The target was a DUF2524 family protein from Companilactobacillus.

Target sequence: MIVNEDVLAISRAVDQLSKVSEEIGRTTEQIENVEEEQYLATLQGIDDPTYQYQIDNLRCHRDDLDIDKSKARTDVYEKFEHYYS

Starting binder sequence: RRRRRRRRITLEELEELFGIDLSSVTNAAEAIALIRRAISRVEDYPLSPESREMLAFVREQAERMTPNNELPISALKLLIKLVLIEILEALA

This is the structural model for those sequences.
């Protein structure tokens, strides 16, 4: 059985885009959860810098994922164009 | 007011929500119809410029199909998945 290599390349590119998109969503959920904890602590008069440290790290991670997503979209476009060539 | 943690939706759950069964697709006409249905569902969501660009790309691929330049069924199913991925981003 011969597997179409061009279709496999498209499939891998789409899978990578899917994976990065889900990770962005997961990271956003984590940021929102920590932000909510920070807000509730502030209402109780607690100013714990650990919350902001976690939020900053998660935002940096999400920025990296946003770059990865842009690259993954480009890869999808390139794999489809290769198929047509 | 404390907000309940939002449950992350998966691509599989999104397929079920839209009534899309990729395993049942046997020909290009069915796949193209599903692509158009998925695109019509996405219009209800606020999309980024990048997501709109991907959807325009998918729409263009569906419009360019001819007997001599037809994508195989497996690739057409990937176009449907691309639409769902962009909806997933809008929901996040």
């Amino acid at each position: 059985m011969i597997v179409n290599e061009d279709v496999l390349a498209i499939s891998r590119a789409v899978d990578q885009l899917s994976k990065v998109s889900e990770e962005i969503g997961r990271t956003t959920e984590q940021i929102e959860n920590v932000e909510e904890e920070q807000y509730l602590a502030t209402l109780q008069g607690i100013d714990d810098p650990t919350y902001q440290y976690q939020i900053d790290n998660l935002r940096c991670h999400r920025d990296d994922l946003d770059i990865d997503k842009s690259k993954a979209r480009t890869d999808v476009y390139e794999k489809f164009e290769h198929y047509y060539s | 007011r404390r907000r309940r943690r939002r449950r992350r939706i998966t691509l599989e759950e999104l397929e079920e929500l839209f009534g899309i069964d990729l395993s049942s697709v046997t020909n290009a006409a069915e796949a193209i119809a599903l692509i158009r249905r998925a695109i019509s569902r996405v219009e209800d969501y606020p999309l980024s410029p990048e997501s709109r660009e991907m959807l325009a790309f998918v729409r263009e691929q569906a419009e360019r199909m001819t007997p001599n330049n037809e994508l195989p069924i497996s690739a057409l199913k990937l176009l449907i998945k691309l639409v769902l991925i962009e909806i997933l981003e809008a929901l996040a």

All structures and outcomes described here were predicted computationally, and none was tested by experiment.

The first step changed the binder's Arg2 to Leu and Leu78 to Ile. Arg2 had formed a salt bridge with target Glu36, while Leu78, in helix 4, lay against target Ile10, Ser11 and Val14. The pair was computed to be unfavorable, and the starting design remained the reference. Ile78 kept those neighbors and added target Phe80, but Leu2 had no stable partner. The lost salt bridge may have been responsible, although neither mutation was tried alone.

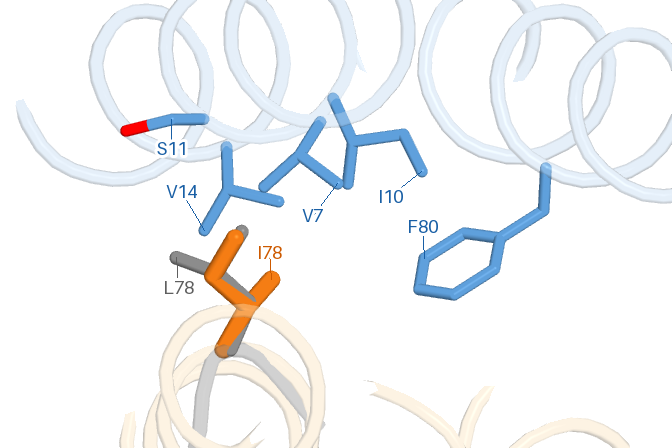
Leu78 to Ile, with the old side chain in gray, the new one in orange, and target Val7, Ile10, Ser11, Val14 and Phe80 in blue. The close-ups each come from a single predicted structure, whose polar contacts are dashed; the text follows the consensus of the predictions, so the two can differ.

Next came Ile9 to Lys, at a binder loop position with no lasting target contact. The computed effect was neutral. Lysine also stayed clear of the target, which probably explains why the added charge mattered little.

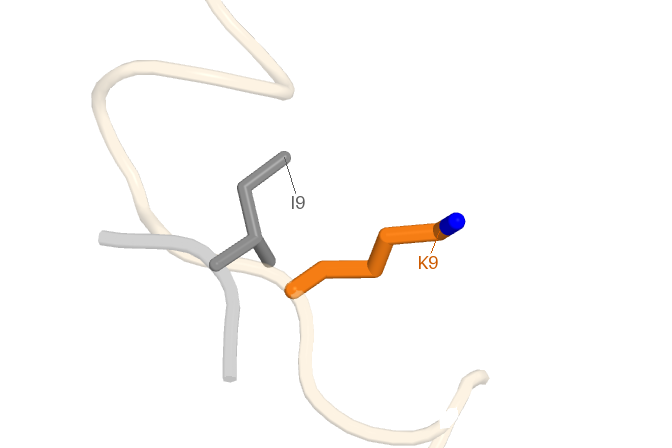
Ile9 to Lys, with no target residue near enough to draw.

The third step combined Arg5 to Tyr, in a loop resting on target Asn33, with Leu78 to Trp, beside target Ile10, Ser11 and Val14. It was computed to be unfavorable. Tyr5 retained Asn33, and Trp78 extended its reach to target Val7. The contacts, which had grown, did not explain the result.

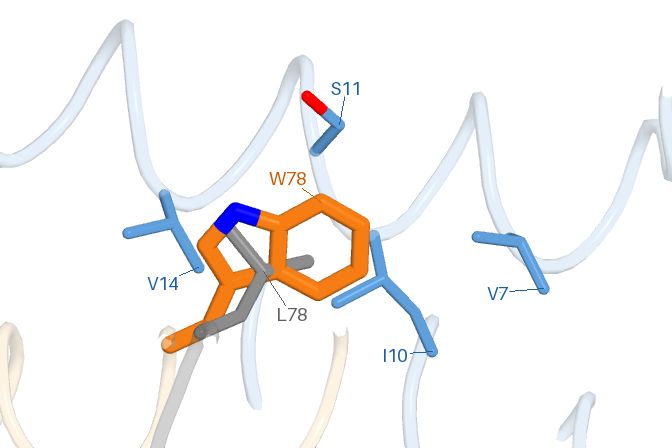
Leu78 to Trp beside target Val7, Ile10, Ser11 and Val14.

Arg5 to Tyr was then paired with Phe57 to Leu, in helix 3, where the binder's ring lay against target Tyr77 and Phe80. This combination was computed to be strongly unfavorable. Leu57 still touched both, but Tyr5 left Asn33, and binder Glu89 lost its salt bridge to target Arg73. Leucine may fit aromatic neighbors less well, though its share of the penalty was uncertain.

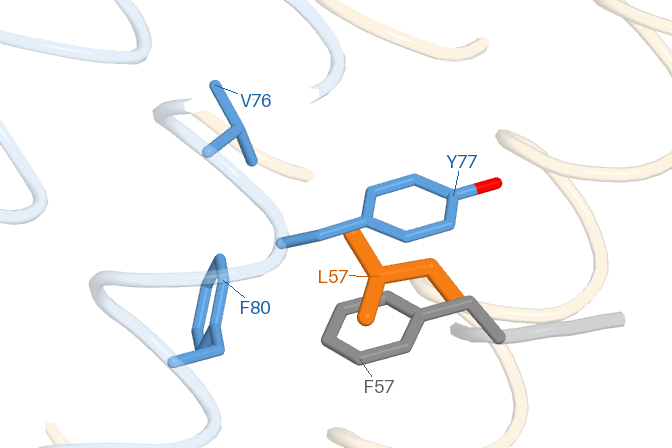
Phe57 to Leu near target Val76, Tyr77 and Phe80.

Step five made Met54 to Val and Gln61 to Leu, both in helix 3. Met54 had contacted target Arg73 and Tyr77, with a backbone hydrogen bond to the latter, and Gln61 had hydrogen-bonded to target Tyr84. The outcome was computed to be unfavorable. Both replacements kept their packing partners, and Leu61 added target Phe80, but both hydrogen bonds disappeared. New polar contacts nearby apparently did not compensate.

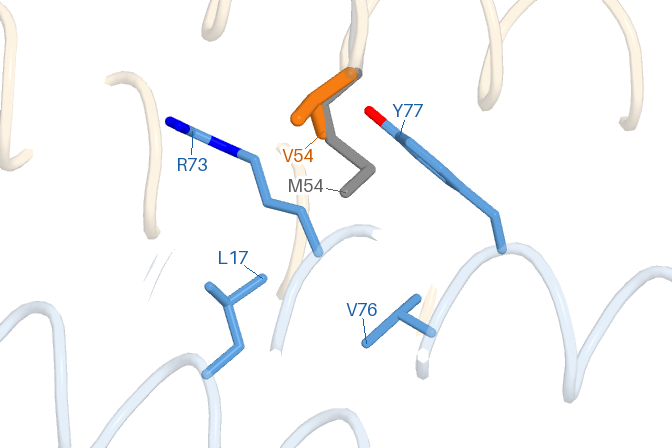
Met54 to Val near target Leu17, Arg73, Val76 and Tyr77.

Glu50 to Asp shortened a helix 3 side chain that only grazed target Arg73. It was computed to be neutral, although Asp50 formed a salt bridge with that arginine. Binder Glu86 and Glu89 already paired with Arg73, so another acid perhaps had little to add.

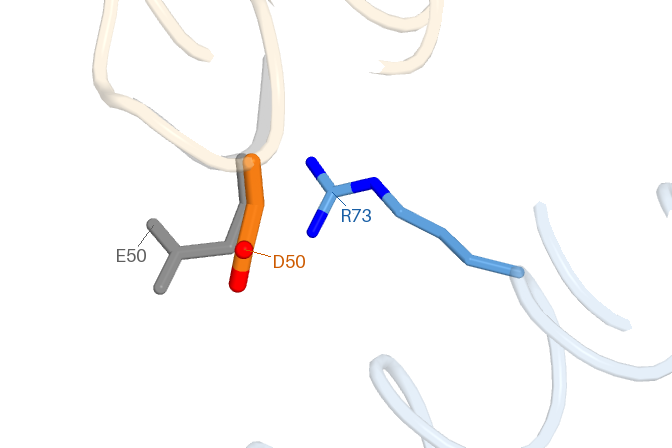
Glu50 to Asp beside target Arg73.

Leu11 to Ala and Glu86 to Asp followed. Leu11, in helix 1, had brushed target Ser18 and Glu22, and Glu86, in helix 4, had a salt bridge to target Arg73. Together they were computed to be highly unfavorable. Neither new residue held a target contact, and the hydrogen bonds from binder Ser51 to Arg73 and Met54 to target Tyr77 also vanished. Aspartate was plausibly too short to reach, though Ala11 may have contributed.

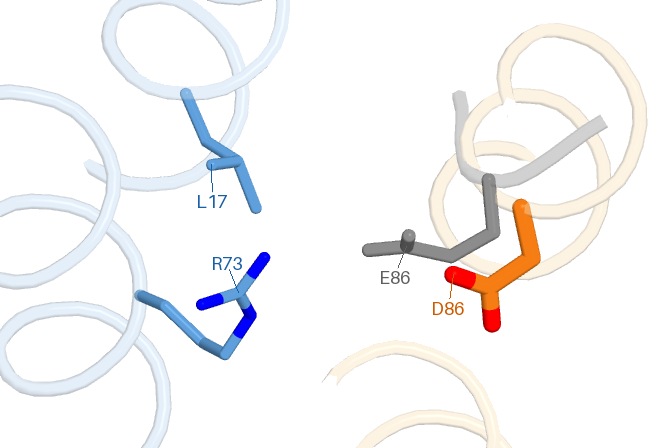
Glu86 to Asp near target Leu17 and Arg73.

Glu86 to His altered the same partner of target Arg73 by itself, and was computed to be unfavorable. Histidine scarcely reached target Leu17 and Arg73, while binder Ser51 lost its hydrogen bond and Ile85 its contact with Leu17. With the aspartate result, this suggested that position 86 needed both negative charge and length.

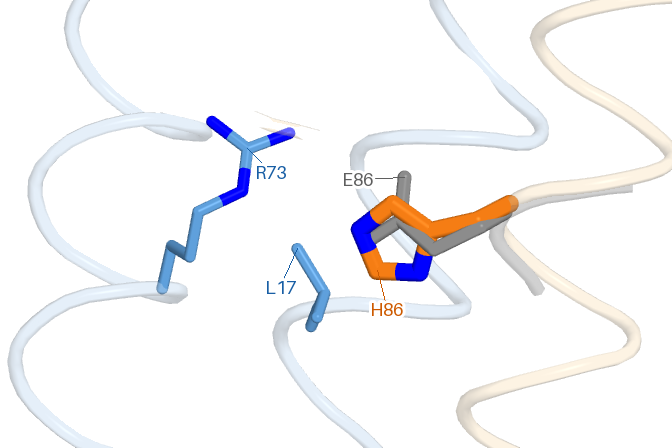
Glu86 to His near target Leu17 and Arg73.

The ninth step, Ala75 to Leu, enlarged a helix 4 residue that made only glancing contact with target Val7 and Phe80. It was computed to be favorable, and this design became the reference. Leu75 settled against target Val7, Ile10 and Tyr83, while binder Pro72 gave up Tyr83. The larger side chain probably covered a hydrophobic patch that alanine had left open.

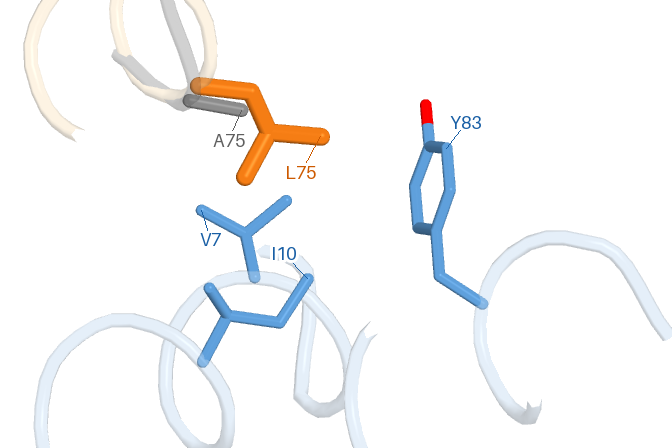
Ala75 to Leu among target Val7, Ile10 and Tyr83.

On that background came Leu11 to Val and Ser74 to Glu, at residues lightly touching target Ser18 and Val7, respectively. The two were computed to be favorable and joined Leu75 in a new reference. Val11 made a backbone hydrogen bond with target Glu22, whereas Glu74 remained marginal. In the neighboring loop, binder Arg7 gained target Gly25, Thr28 and Glu32, and Arg8 left Gly25. The loop may have become better seated, but neither mutation could be credited separately.

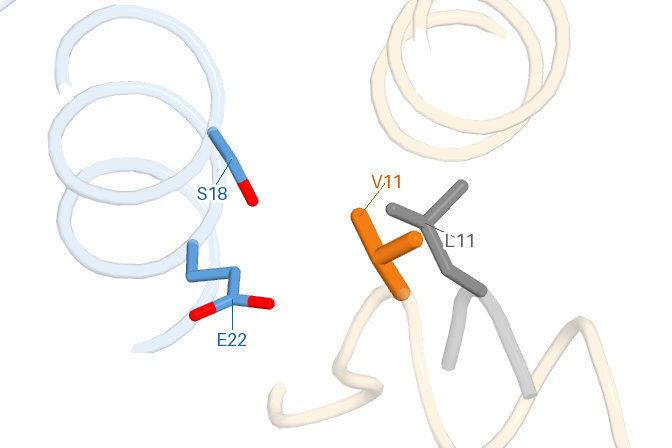
Leu11 to Val near target Ser18 and Glu22.

Glu50 to Asp was revisited, with the glutamate now resting on target Arg73. The design was computed to be about as favorable as the reference, which was kept. Asp50 again made a salt bridge, so either acid seemed adequate.

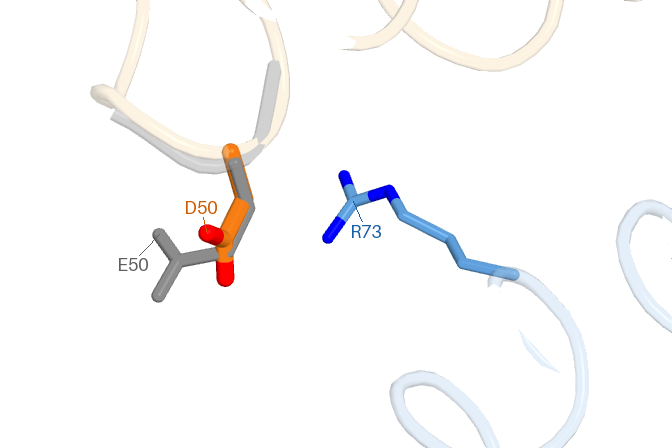
Glu50 to Asp next to target Arg73.

Ile9 to Lys also returned, with the isoleucine now just within reach of target Glu22. No appreciable change was computed. Lys9 likewise only skimmed Glu22, forming no salt bridge, and binder Arg7 and Arg8 lost contact with target Gly25 and Arg26, respectively, at no evident cost.

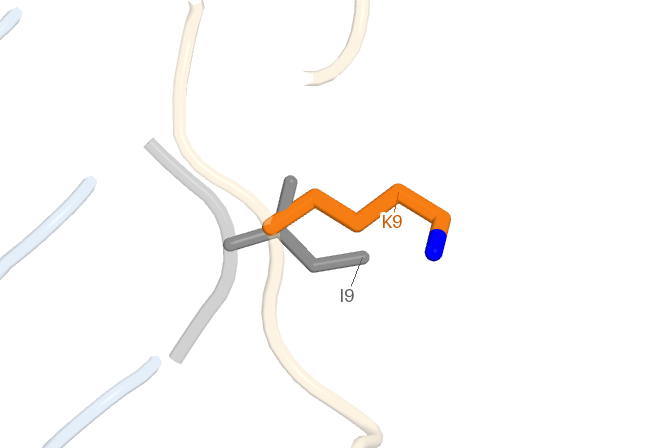
Ile9 to Lys, with no target residue close enough to show.

Step thirteen, Glu86 to Tyr, placed an aromatic residue where the binder had paired with target Arg73. It was computed to be markedly unfavorable. Tyr86 found no stable partner, and new contacts from binder Leu88 and Glu89 to target Ser21 did not rescue it. As with Asp and His, the missing salt bridge was the likely cause.

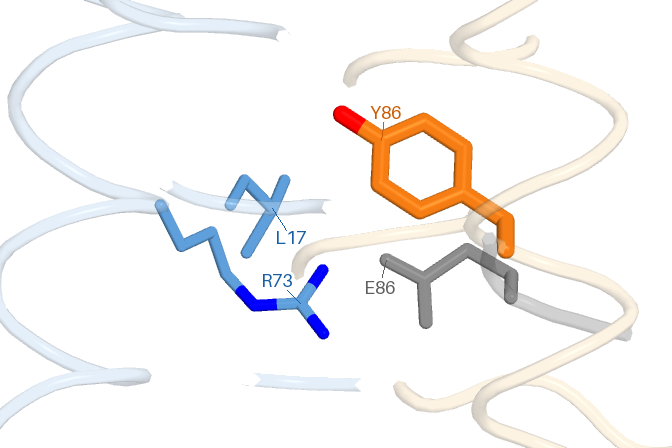
Glu86 to Tyr near target Leu17 and Arg73.

Leu75 to Glu put a charge against target Val7, Ile10 and Tyr83, and a strongly unfavorable effect was computed. Glu75 kept Val7 and hydrogen-bonded to Tyr83, but lost Ile10. One hydrogen bond presumably could not repay the cost of placing a carboxylate on a nonpolar surface.

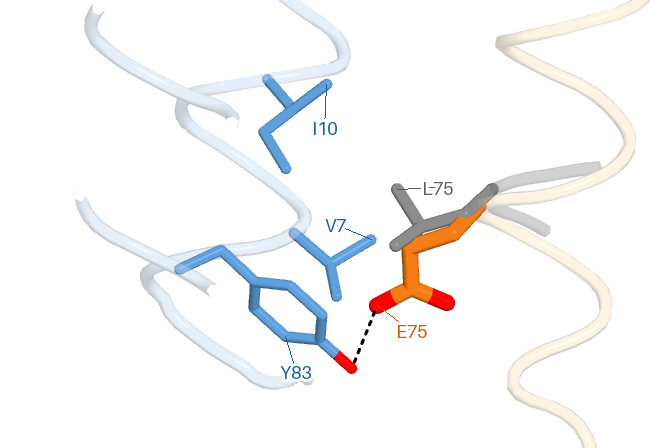
Leu75 to Glu among target Val7, Ile10 and Tyr83.

Leu82 to Trp enlarged a helix 4 residue lying between target Val14 and Val76. The mutation was computed to be very unfavorable. Trp82 kept Val76 but exchanged Val14 for target Tyr77 and Phe80, suggesting that its ring was too large for the space leucine had filled.

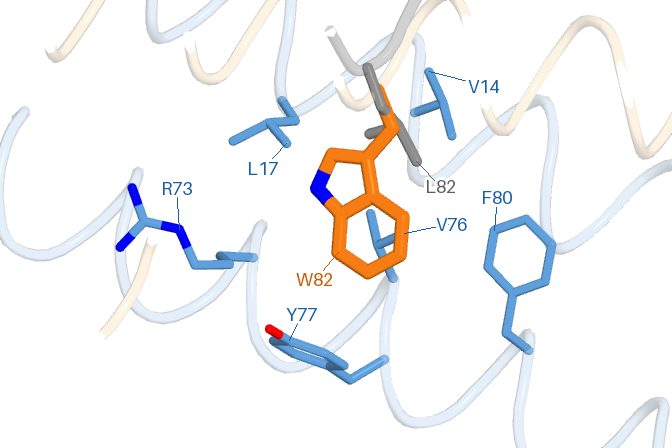
Leu82 to Trp among target Val14, Leu17, Arg73, Val76, Tyr77 and Phe80.

Ile9 to Lys, on the fringe of target Glu22, was next combined with Glu50 to Asp, against target Arg73. Like each mutation alone, the pair was computed to be neutral. Lys9 had no steady partner, and Asp50 formed its salt bridge. Binder Arg7 lost target Gly25, Thr28 and Glu32 while Leu88 gained target Ser21 and Glu22, so the Arg7 contacts appeared dispensable.

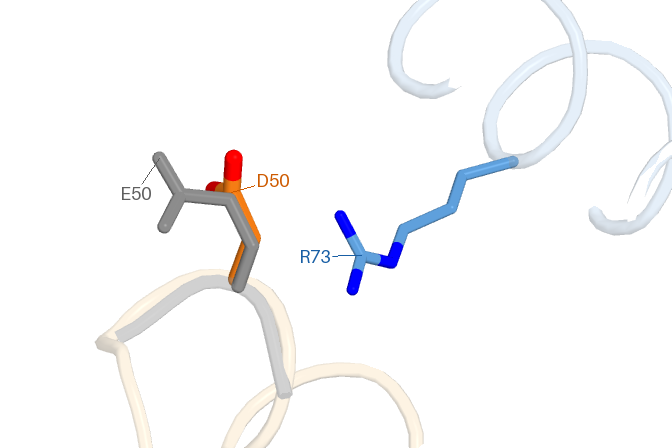
Glu50 to Asp alongside target Arg73.

Another step joined Ile9 to Lys, near target Glu22, with Leu78 to Ser, against target Ile10, Ser11 and Val14. Its computed effect was negligible. Lys9 lacked a partner, Ser78 barely reached leucine's former neighbors, and Arg7 and Leu88 changed contacts as in the preceding step. Leu78 therefore seemed to contribute less than its packing had implied.

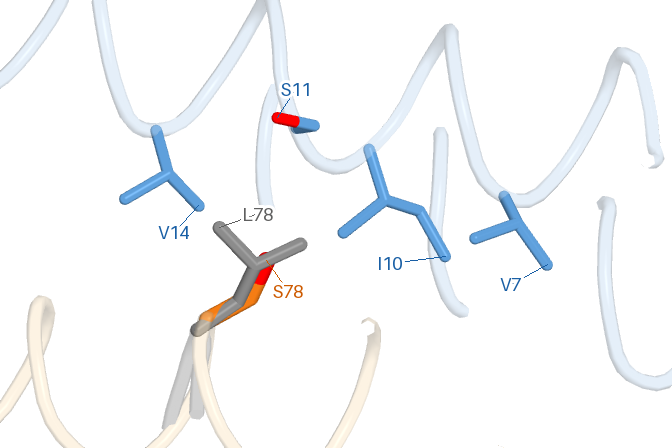
Leu78 to Ser beside target Val7, Ile10, Ser11 and Val14.

The best design was the reference from step ten, carrying Leu11 to Val, Ser74 to Glu and Ala75 to Leu. It was computed to be far more favorable than the start, with a confidently predicted interface.

Final binder sequence: RRRRRRRRITVEELEELFGIDLSSVTNAAEAIALIRRAISRVEDYPLSPESREMLAFVREQAERMTPNNELPIELLKLLIKLVLIEILEALA

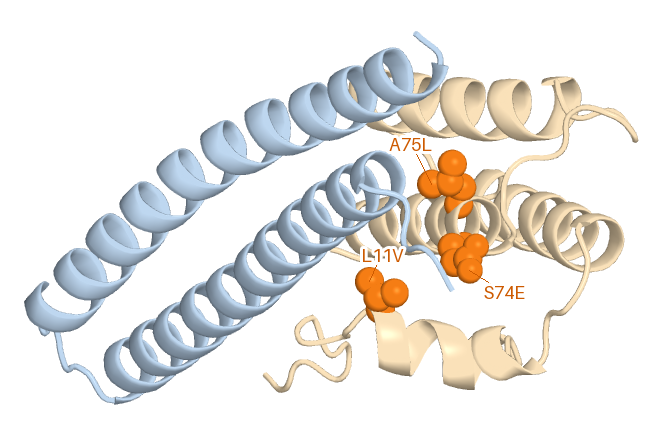
The final complex, with the target in pale blue, the binder in pale orange and the mutated side chains as orange spheres.

Overall, the predictions favored a binder whose helix 4 combined well-fitted aliphatic residues with a long acidic one. The clearest preferences were for leucine at 75, against target Val7, Ile10 and Tyr83, leucine at 82, between target Val14 and Val76, and glutamate at 86, paired with target Arg73. Evidence from paired mutations also supported keeping the binder's aromatic Phe57, Met54 and hydrogen-bonding Gln61 along target Tyr77, Phe80 and Tyr84, and adopting Val11 with Glu74. Binder positions 9 and 50 tolerated the changes tried, and 78 accepted serine. The predictions argued against a small or charged residue at 75, a bulky ring at 82, and any replacement at 86 that gave up the salt bridge.